# Designing a minibinder against a helical face of a rubrerythrin domain

A helical surface that mixes oily and polar side chains poses a double problem. A binder must cover the hydrophobic groups without stripping water from charges and amides that it cannot pair. This site, on a rubrerythrin diiron-binding domain-containing protein from Sporolactobacillus, sets leucines, valines and aromatic rings among glutamines and charges of both signs.

The target sequence: MMDFGQAEFRQTPEQSAEGQMIERLGTSITSEYNAIHCYEVLMNEARTETEKRQIAEIRNDEVRHYHTFSALYHQLTGRTYSAHQTEMCPNTYPEGLRHAIESEQNAVDFYLESGDEAHNPHVRSIYYRIAKDEQQHAVWFLYFYTLNKF

The starting 70-residue minibinder: QESNLTPEEKDAAKSGFWEYNIRRFQEAVDAIYADPDISSDEAREAAMKQAAESLTEEWNAILDEYAAEQ

Here is the predicted structure of the unmutated complex.
């Protein structure tokens, strides 16, 4: 007679790690979704065409990140993640830039942590590459904040 | 294996990017406004853009090294 009960209810480290990665991918998709929407607001409040174009390019990066994380989520779960906005977007340019700087820095931290936790080298590589993009975005927003002399 | 990153660079790569980024860029901007050879708004804007590009290159190198050590 075989004993199936205890072994079948325990998670292996790989199953626990995959569950954590799925959760991190969901958080990542939501973070990108928020950025896509808030940077549309931000670019429409930009004070010069040069700033507007650069913020639009940053937003395009976030759209690419959103699709990248969504594809990874679907590969792991067989489902499409249902994103929704979880942040209110600031409606003044100075506050929008400050919020963008903070959000980009939080994304760098979270994406580096997510890469550190990834067991799959492909997922890890994606997280580290996207973290570099977010760092670049943070510097651009700092530059615009400074340029506008707030 | 020994790291090519300083302790400060490791801290910045894992956490504290916000404070480190602001400090590094603020230092560069302060130096630009203090430089008597940079005396027009156009020259200051160009110098600030160059500082932003240089900071980005610095961080790309730090993050590349961080990724290689993982």

All structures and binding outcomes here come from computed models of the complex, not from measurement. Each candidate is made from the best design so far, called the incumbent, and compared with it.

## L63Q

Binder Leu63, in helix 3, rests against target Leu112, Lys132 and Gln135. The likely effect of L63Q is that predicted binding gets weaker, so the starting design remains the incumbent.

The candidate has no reliable modelled placement from which to read contacts. A polar amide may be a poor substitute for leucine beside target Leu112 and the hydrocarbon stem of Lys132.

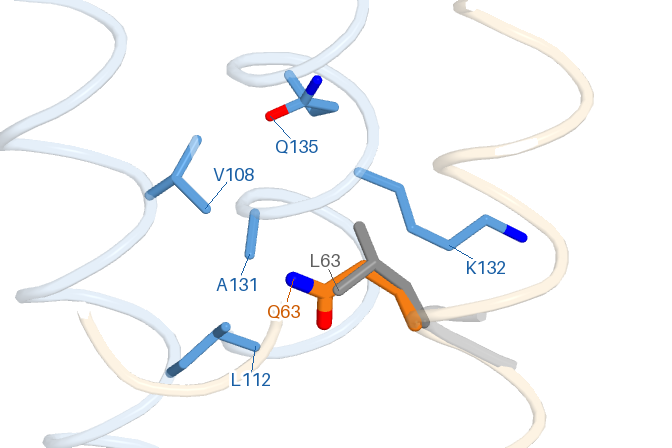
L63Q laid onto the incumbent's pose near target Leu112, Lys132 and Gln135, with the old side chain gray, the new one orange and target residues blue. In every panel, a dashed line is a polar contact in that particular model; the text goes by what most predictions agree on, which may be fewer bonds.

## A13L/W18G/M48L

Binder Ala13, in helix 1, grazes target Leu112. In helix 2, Trp18 lies against target Ile101, Glu102 and Gln105, with a backbone hydrogen bond to Gln105, and in helix 3, Met48 meets target Tyr143. Introduced into this binder, A13L/W18G/M48L is a large improvement for predicted binding, and all three edits carry forward.

Leu13 still only grazes target Leu112, while Leu48 reaches target Thr146 as well as Tyr143. Binder Gly18 and Phe17 form backbone hydrogen bonds to target Asp109, and a few packing contacts come and go elsewhere. Removing the bulky indole may let helix 2 settle toward that carboxylate, but no single edit can take the credit.

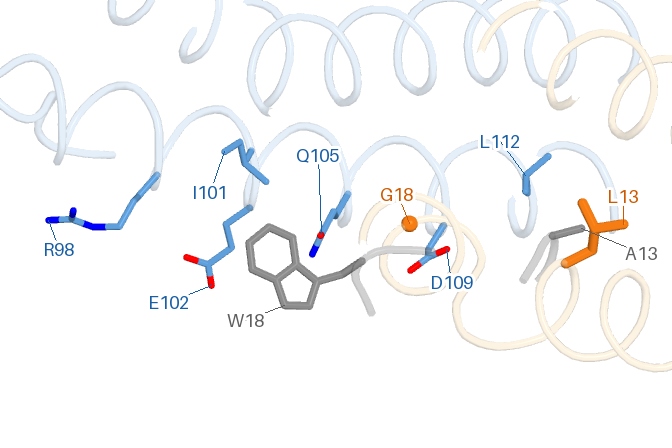
W18G and A13L, with target Ile101, Glu102, Gln105, Asp109 and Leu112.

## G18S

Binder Gly18 meets the target through its backbone hydrogen bond to Asp109. In terms of predicted binding, G18S leaves the binder on par with the incumbent, and glycine stays.

Serine keeps that bond, adds a side-chain hydrogen bond to target Asp109 and touches Gln105. The new bond may only repay the cost of taking the hydroxyl out of water.

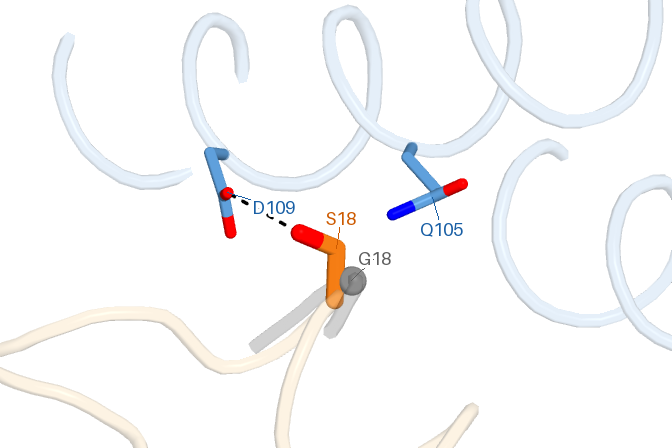
G18S beside target Gln105 and Asp109.

## G18Q/L48N/K49F

Binder Gly18 bonds to target Asp109, while Leu48 and Lys49 in helix 3 share target Tyr143, with Leu48 also on Thr146. The expected effect of G18Q/L48N/K49F is that binding gets much weaker, and the edits are dropped.

No dependable complex emerges. Glutamine could crowd helix 2, and asparagine removes a hydrophobic partner of target Tyr143, but neither effect can be separated from that of K49F.

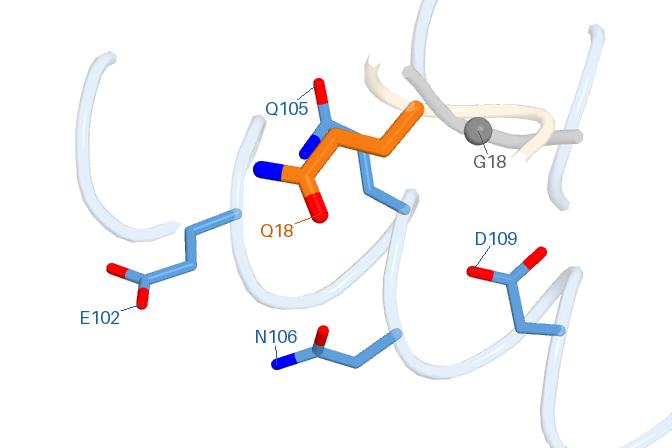
G18Q laid onto the incumbent's pose, with target Glu102, Gln105, Asn106 and Asp109.

## E45W

Binder Glu45, early in helix 3, leans on target Leu147. Introduced here, E45W is a major setback for predicted binding, so glutamate is retained.

The model cannot place this candidate with confidence. An indole beside a leucine sounds attractive, but the rigid ring may not fit where a slender, flexible side chain does. The lost charge could also matter.

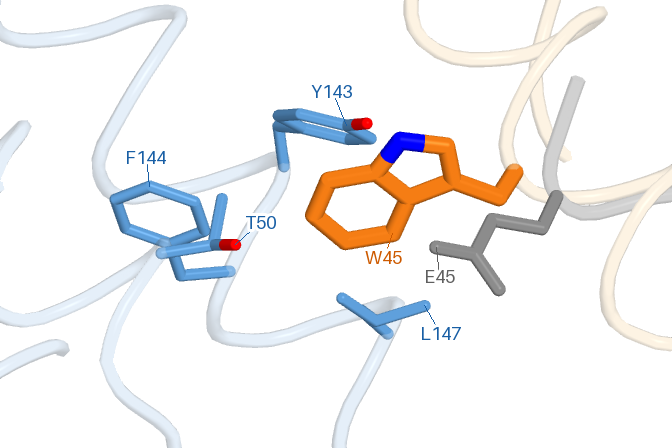
E45W with target Tyr143, Phe144 and Leu147.

## L13A/F17Q/D41S

Binder Phe17, in helix 2, covers target Val108 and Leu112 and makes a backbone hydrogen bond to Asp109. Leu13 brushes target Leu112, and Asp41, in helix 3, brushes target Lys149. In modelled binding, L13A/F17Q/D41S makes the binder far inferior to the incumbent, which stands.

The candidate's position on the target is uncertain. Giving up two neighbouring hydrophobic side chains at once may loosen this end of the interface, although losing a negative charge near target Lys149 could contribute.

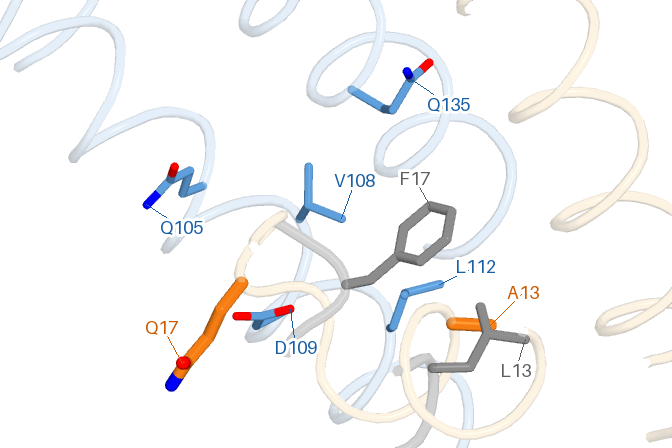
F17Q and L13A laid onto the incumbent's pose, near target Val108, Asp109 and Leu112.

## L13V/E45M/K49I

Binder Leu13 lightly touches target Leu112, while Glu45 and Lys49 lie against target Leu147 and Tyr143, respectively. The likely effect of L13V/E45M/K49I is that computed binding gets far weaker. None of the edits is kept.

There is no trustworthy pose to inspect. Two charged residues one helical turn apart become hydrophobic together, which might change how helix 3 sits on the target.

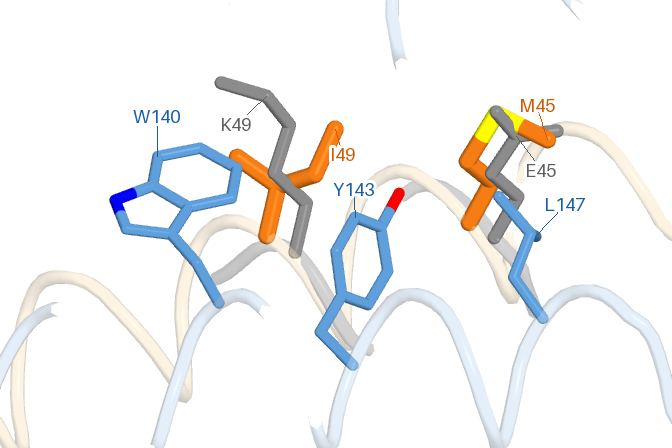
E45M and K49I, with target Trp140, Tyr143 and Leu147.

## L13R

Binder Leu13 sits at the rim of the interface, just within reach of target Leu112. Introduced into this binder, L13R is a setback for predicted binding, and leucine stays.

Arginine finds no consistent partner on the target. Elsewhere, binder Leu55 gains contact with target Val139, and Asn21 loses its packing against target Gln135. A long, charged side chain plausibly suits this hydrophobic edge less well.

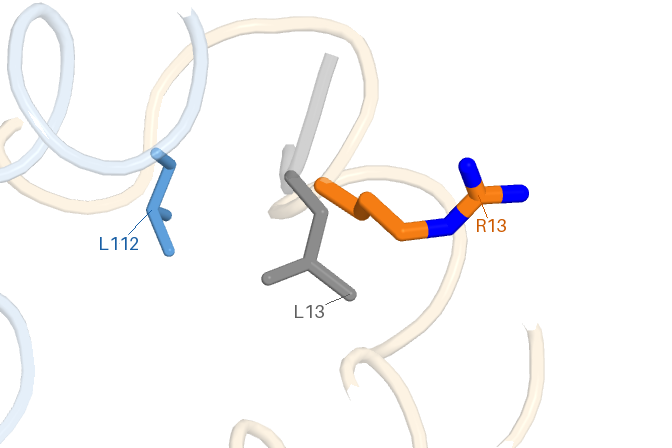
L13R near target Leu112.

## L13V

Here binder Leu13, with its glancing contact to target Leu112, becomes a shorter, branched residue. In terms of binding the target, L13V is predicted to put the binder level with the incumbent, which is unchanged.

Valine makes the same light contact, so either aliphatic residue seems adequate. This suggests that the loss with L13V/E45M/K49I comes mainly from one or both helix 3 edits.

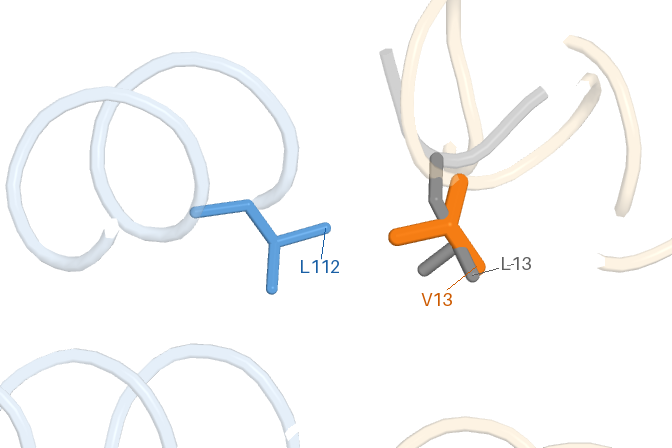
L13V near target Leu112.

## V29L

Binder Val29, in helix 2, sits against target Thr146. The expected effect of V29L is that binding gets weaker, so valine remains.

Leucine touches the same threonine, and the contacts do not explain the difference. Even a conservative edit changes shape and reach.

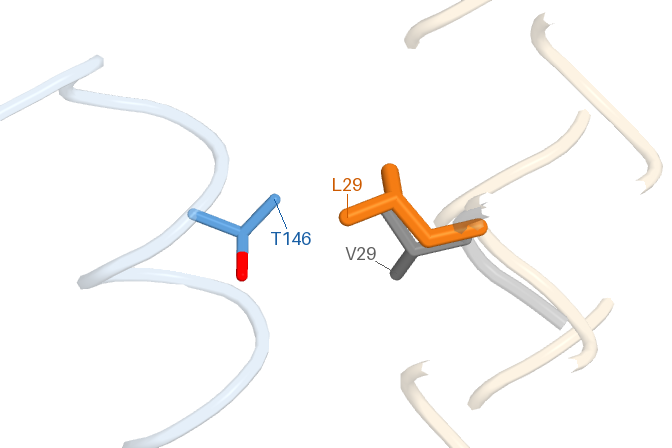
V29L beside target Thr146.

## E19H/W59Q/D64Q

Binder Glu19, in helix 2, skims target Gln105. In helix 3, Trp59 covers target Gln135 and Val139, and Asp64 forms a salt bridge with target Lys132. Introduced together, these edits are a large setback for predicted binding and are not carried forward.

His19 remains marginal. Gln59 touches and hydrogen-bonds to target Gln135 but loses Val139, and Gln64 hardly reaches target Lys132. Binder Ala52 gains contact with target Tyr143. The gains probably cannot replace a broad aromatic surface and a charge pair, though each edit's share is unknown.

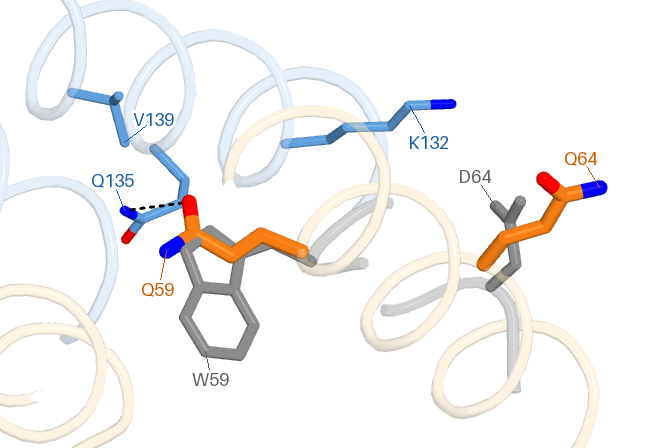
W59Q and D64Q, with target Lys132, Gln135 and Val139.

## T56I

Binder Thr56, midway along helix 3, makes only faint contact with target Gln136 and Val139. In predicted binding, T56I makes the binder far superior to the incumbent, which it replaces.

Isoleucine fits against target Gln136, Val139 and Trp140. Nearby, binder Ala52 meets target Tyr143, Glu53 meets target Trp140, and Asn60 hydrogen-bonds to target Gln135, which loses its packing with binder Asn21. Isoleucine keeps threonine's branching but trades the hydroxyl for a larger hydrocarbon group, so it likely fills an underpacked hydrophobic spot.

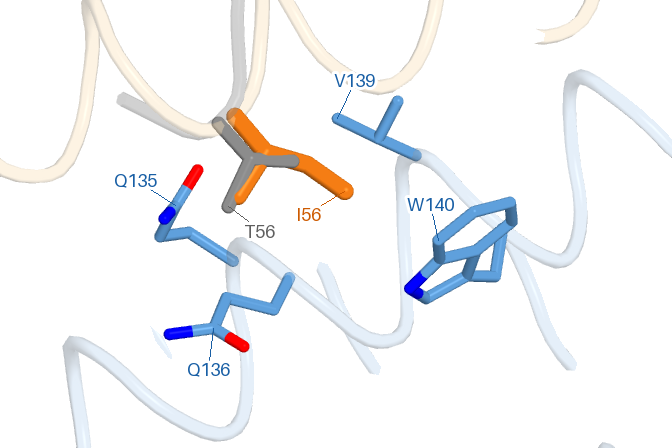
T56I among target Gln135, Gln136, Val139 and Trp140.

## I22E

Binder Ile22, in helix 2, now only brushes target Gln105 and Leu142. The likely effect of I22E is that predicted binding gets stronger, and this candidate becomes the incumbent.

Glutamate forms a salt bridge with target Arg98, hydrogen-bonds to Gln105, and lies along Gln105 and Leu142. Binder Leu13 also settles onto target Leu112. The charge is probably favorable because the carboxylate finds partners while its stem still supplies packing.

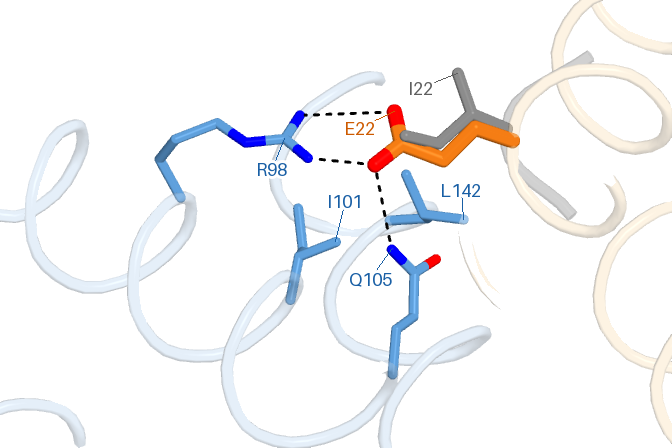
I22E with target Arg98, Gln105 and Leu142.

## K49Y

Binder Lys49 stretches along target Trp140 and Tyr143. Introduced into this binder, K49Y is a neutral change for predicted binding, and lysine is kept.

Tyrosine contacts the same rings, while binder Ala52 shifts from target Tyr143 to Trp140. A lysine stem and an aromatic ring apparently provide comparable cover here.

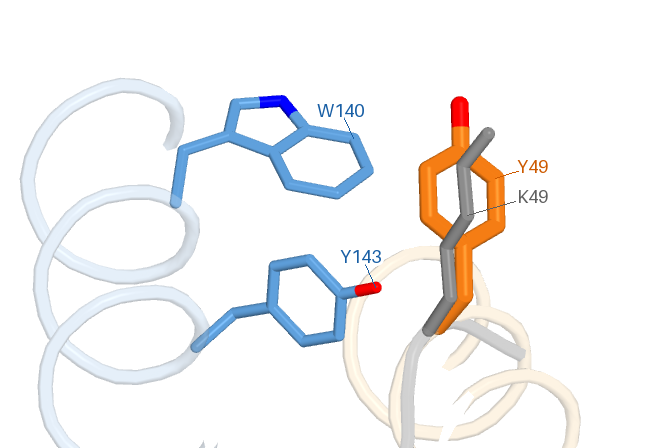
K49Y beside target Trp140 and Tyr143.

## N21V

Binder Asn21, in helix 2, hydrogen-bonds to target Gln105. In modelled binding, N21V makes the binder inferior to the incumbent, so asparagine stays.

Valine scarcely reaches target Gln135 and Val139. Binder Gly18 regains a backbone bond to target Asp109, but binder Leu13, Phe17 and Leu55 each lose packing. The edit seems to surrender a useful polar bond for very little hydrophobic contact.

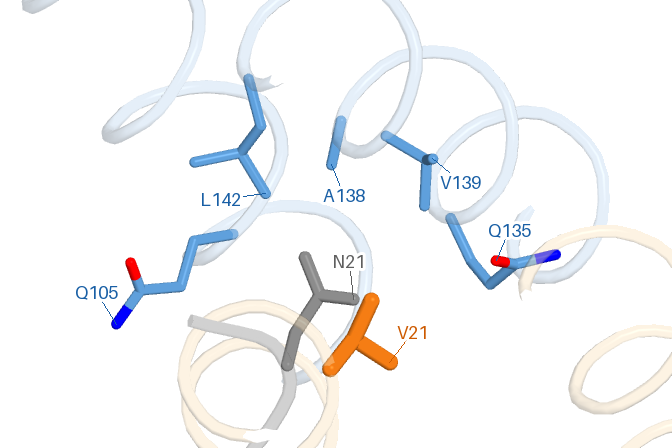
N21V with target Gln105, Gln135 and Val139.

## F17S

Binder Phe17 now lies against target Gln105, Val108 and Gln135, with a backbone hydrogen bond to Asp109. The expected effect of F17S is that binding gets neither stronger nor weaker, and the incumbent stands.

Serine keeps the backbone bond and adds a side-chain bond to target Asp109. Binder Asn21 bonds to target Gln135 and Phe25 reaches target Thr146, while binder Leu13 loses its packing and Asn60 its hydrogen bonds. Gains and losses may cancel. The ring looks dispensable in this setting, which cautions against blaming its removal alone for the L13A/F17Q/D41S result.

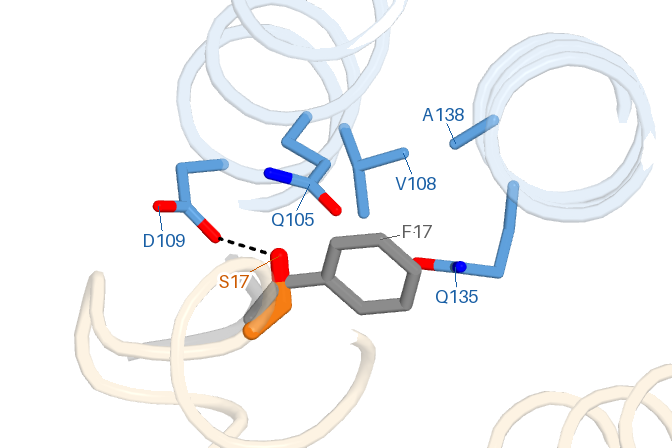
F17S with target Gln105, Val108, Asp109 and Gln135.

## A13L/W18G/I22E/M48L/T56I

The overall best design carries these five edits and is predicted to bind far better than the start.

Its sequence: QESNLTPEEKDALKSGFGEYNERRFQEAVDAIYADPDISSDEAREAALKQAAESLIEEWNAILDEYAAEQ

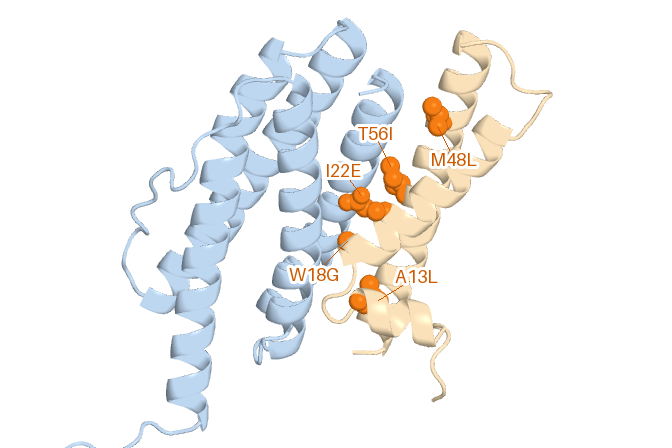
The whole final complex, with the target pale blue, the binder pale orange and the side chains that differ from the start as orange spheres.

## What this target wants from a binder

The predictions favor hydrophobic cover for target Val139, Trp140, Leu142, Tyr143 and Thr146. Binder Ile56 has the clearest individual support, and Phe25, Val29, Leu48, Ala52 and Leu55 complete the patch. Farther along helix 3, the favored design keeps Trp59 on target Gln135, Leu63 on target Leu112 and Asp64 paired with target Lys132. Binder Tyr66 meets target Asp116 and Tyr128, although no edit tests it.

On helix 2, the models favor matched polar groups: glutamate at binder position 22 for target Arg98, asparagine at 21 for target Gln105, and backbone near 17 within bonding distance of target Asp109. There is latitude for glycine or serine at binder position 18, phenylalanine or serine at 17, leucine or valine at 13, and lysine or tyrosine at 49.

The predictions disfavor extra bulk at binder positions 29 and 45, arginine at 13, valine at 21 and glutamine at 63. They also disfavor replacing Trp59 and Asp64, though those edits are tested only in combination. Overall, they favor hydrocarbon where it has room to pack and polar groups where the target offers a partner.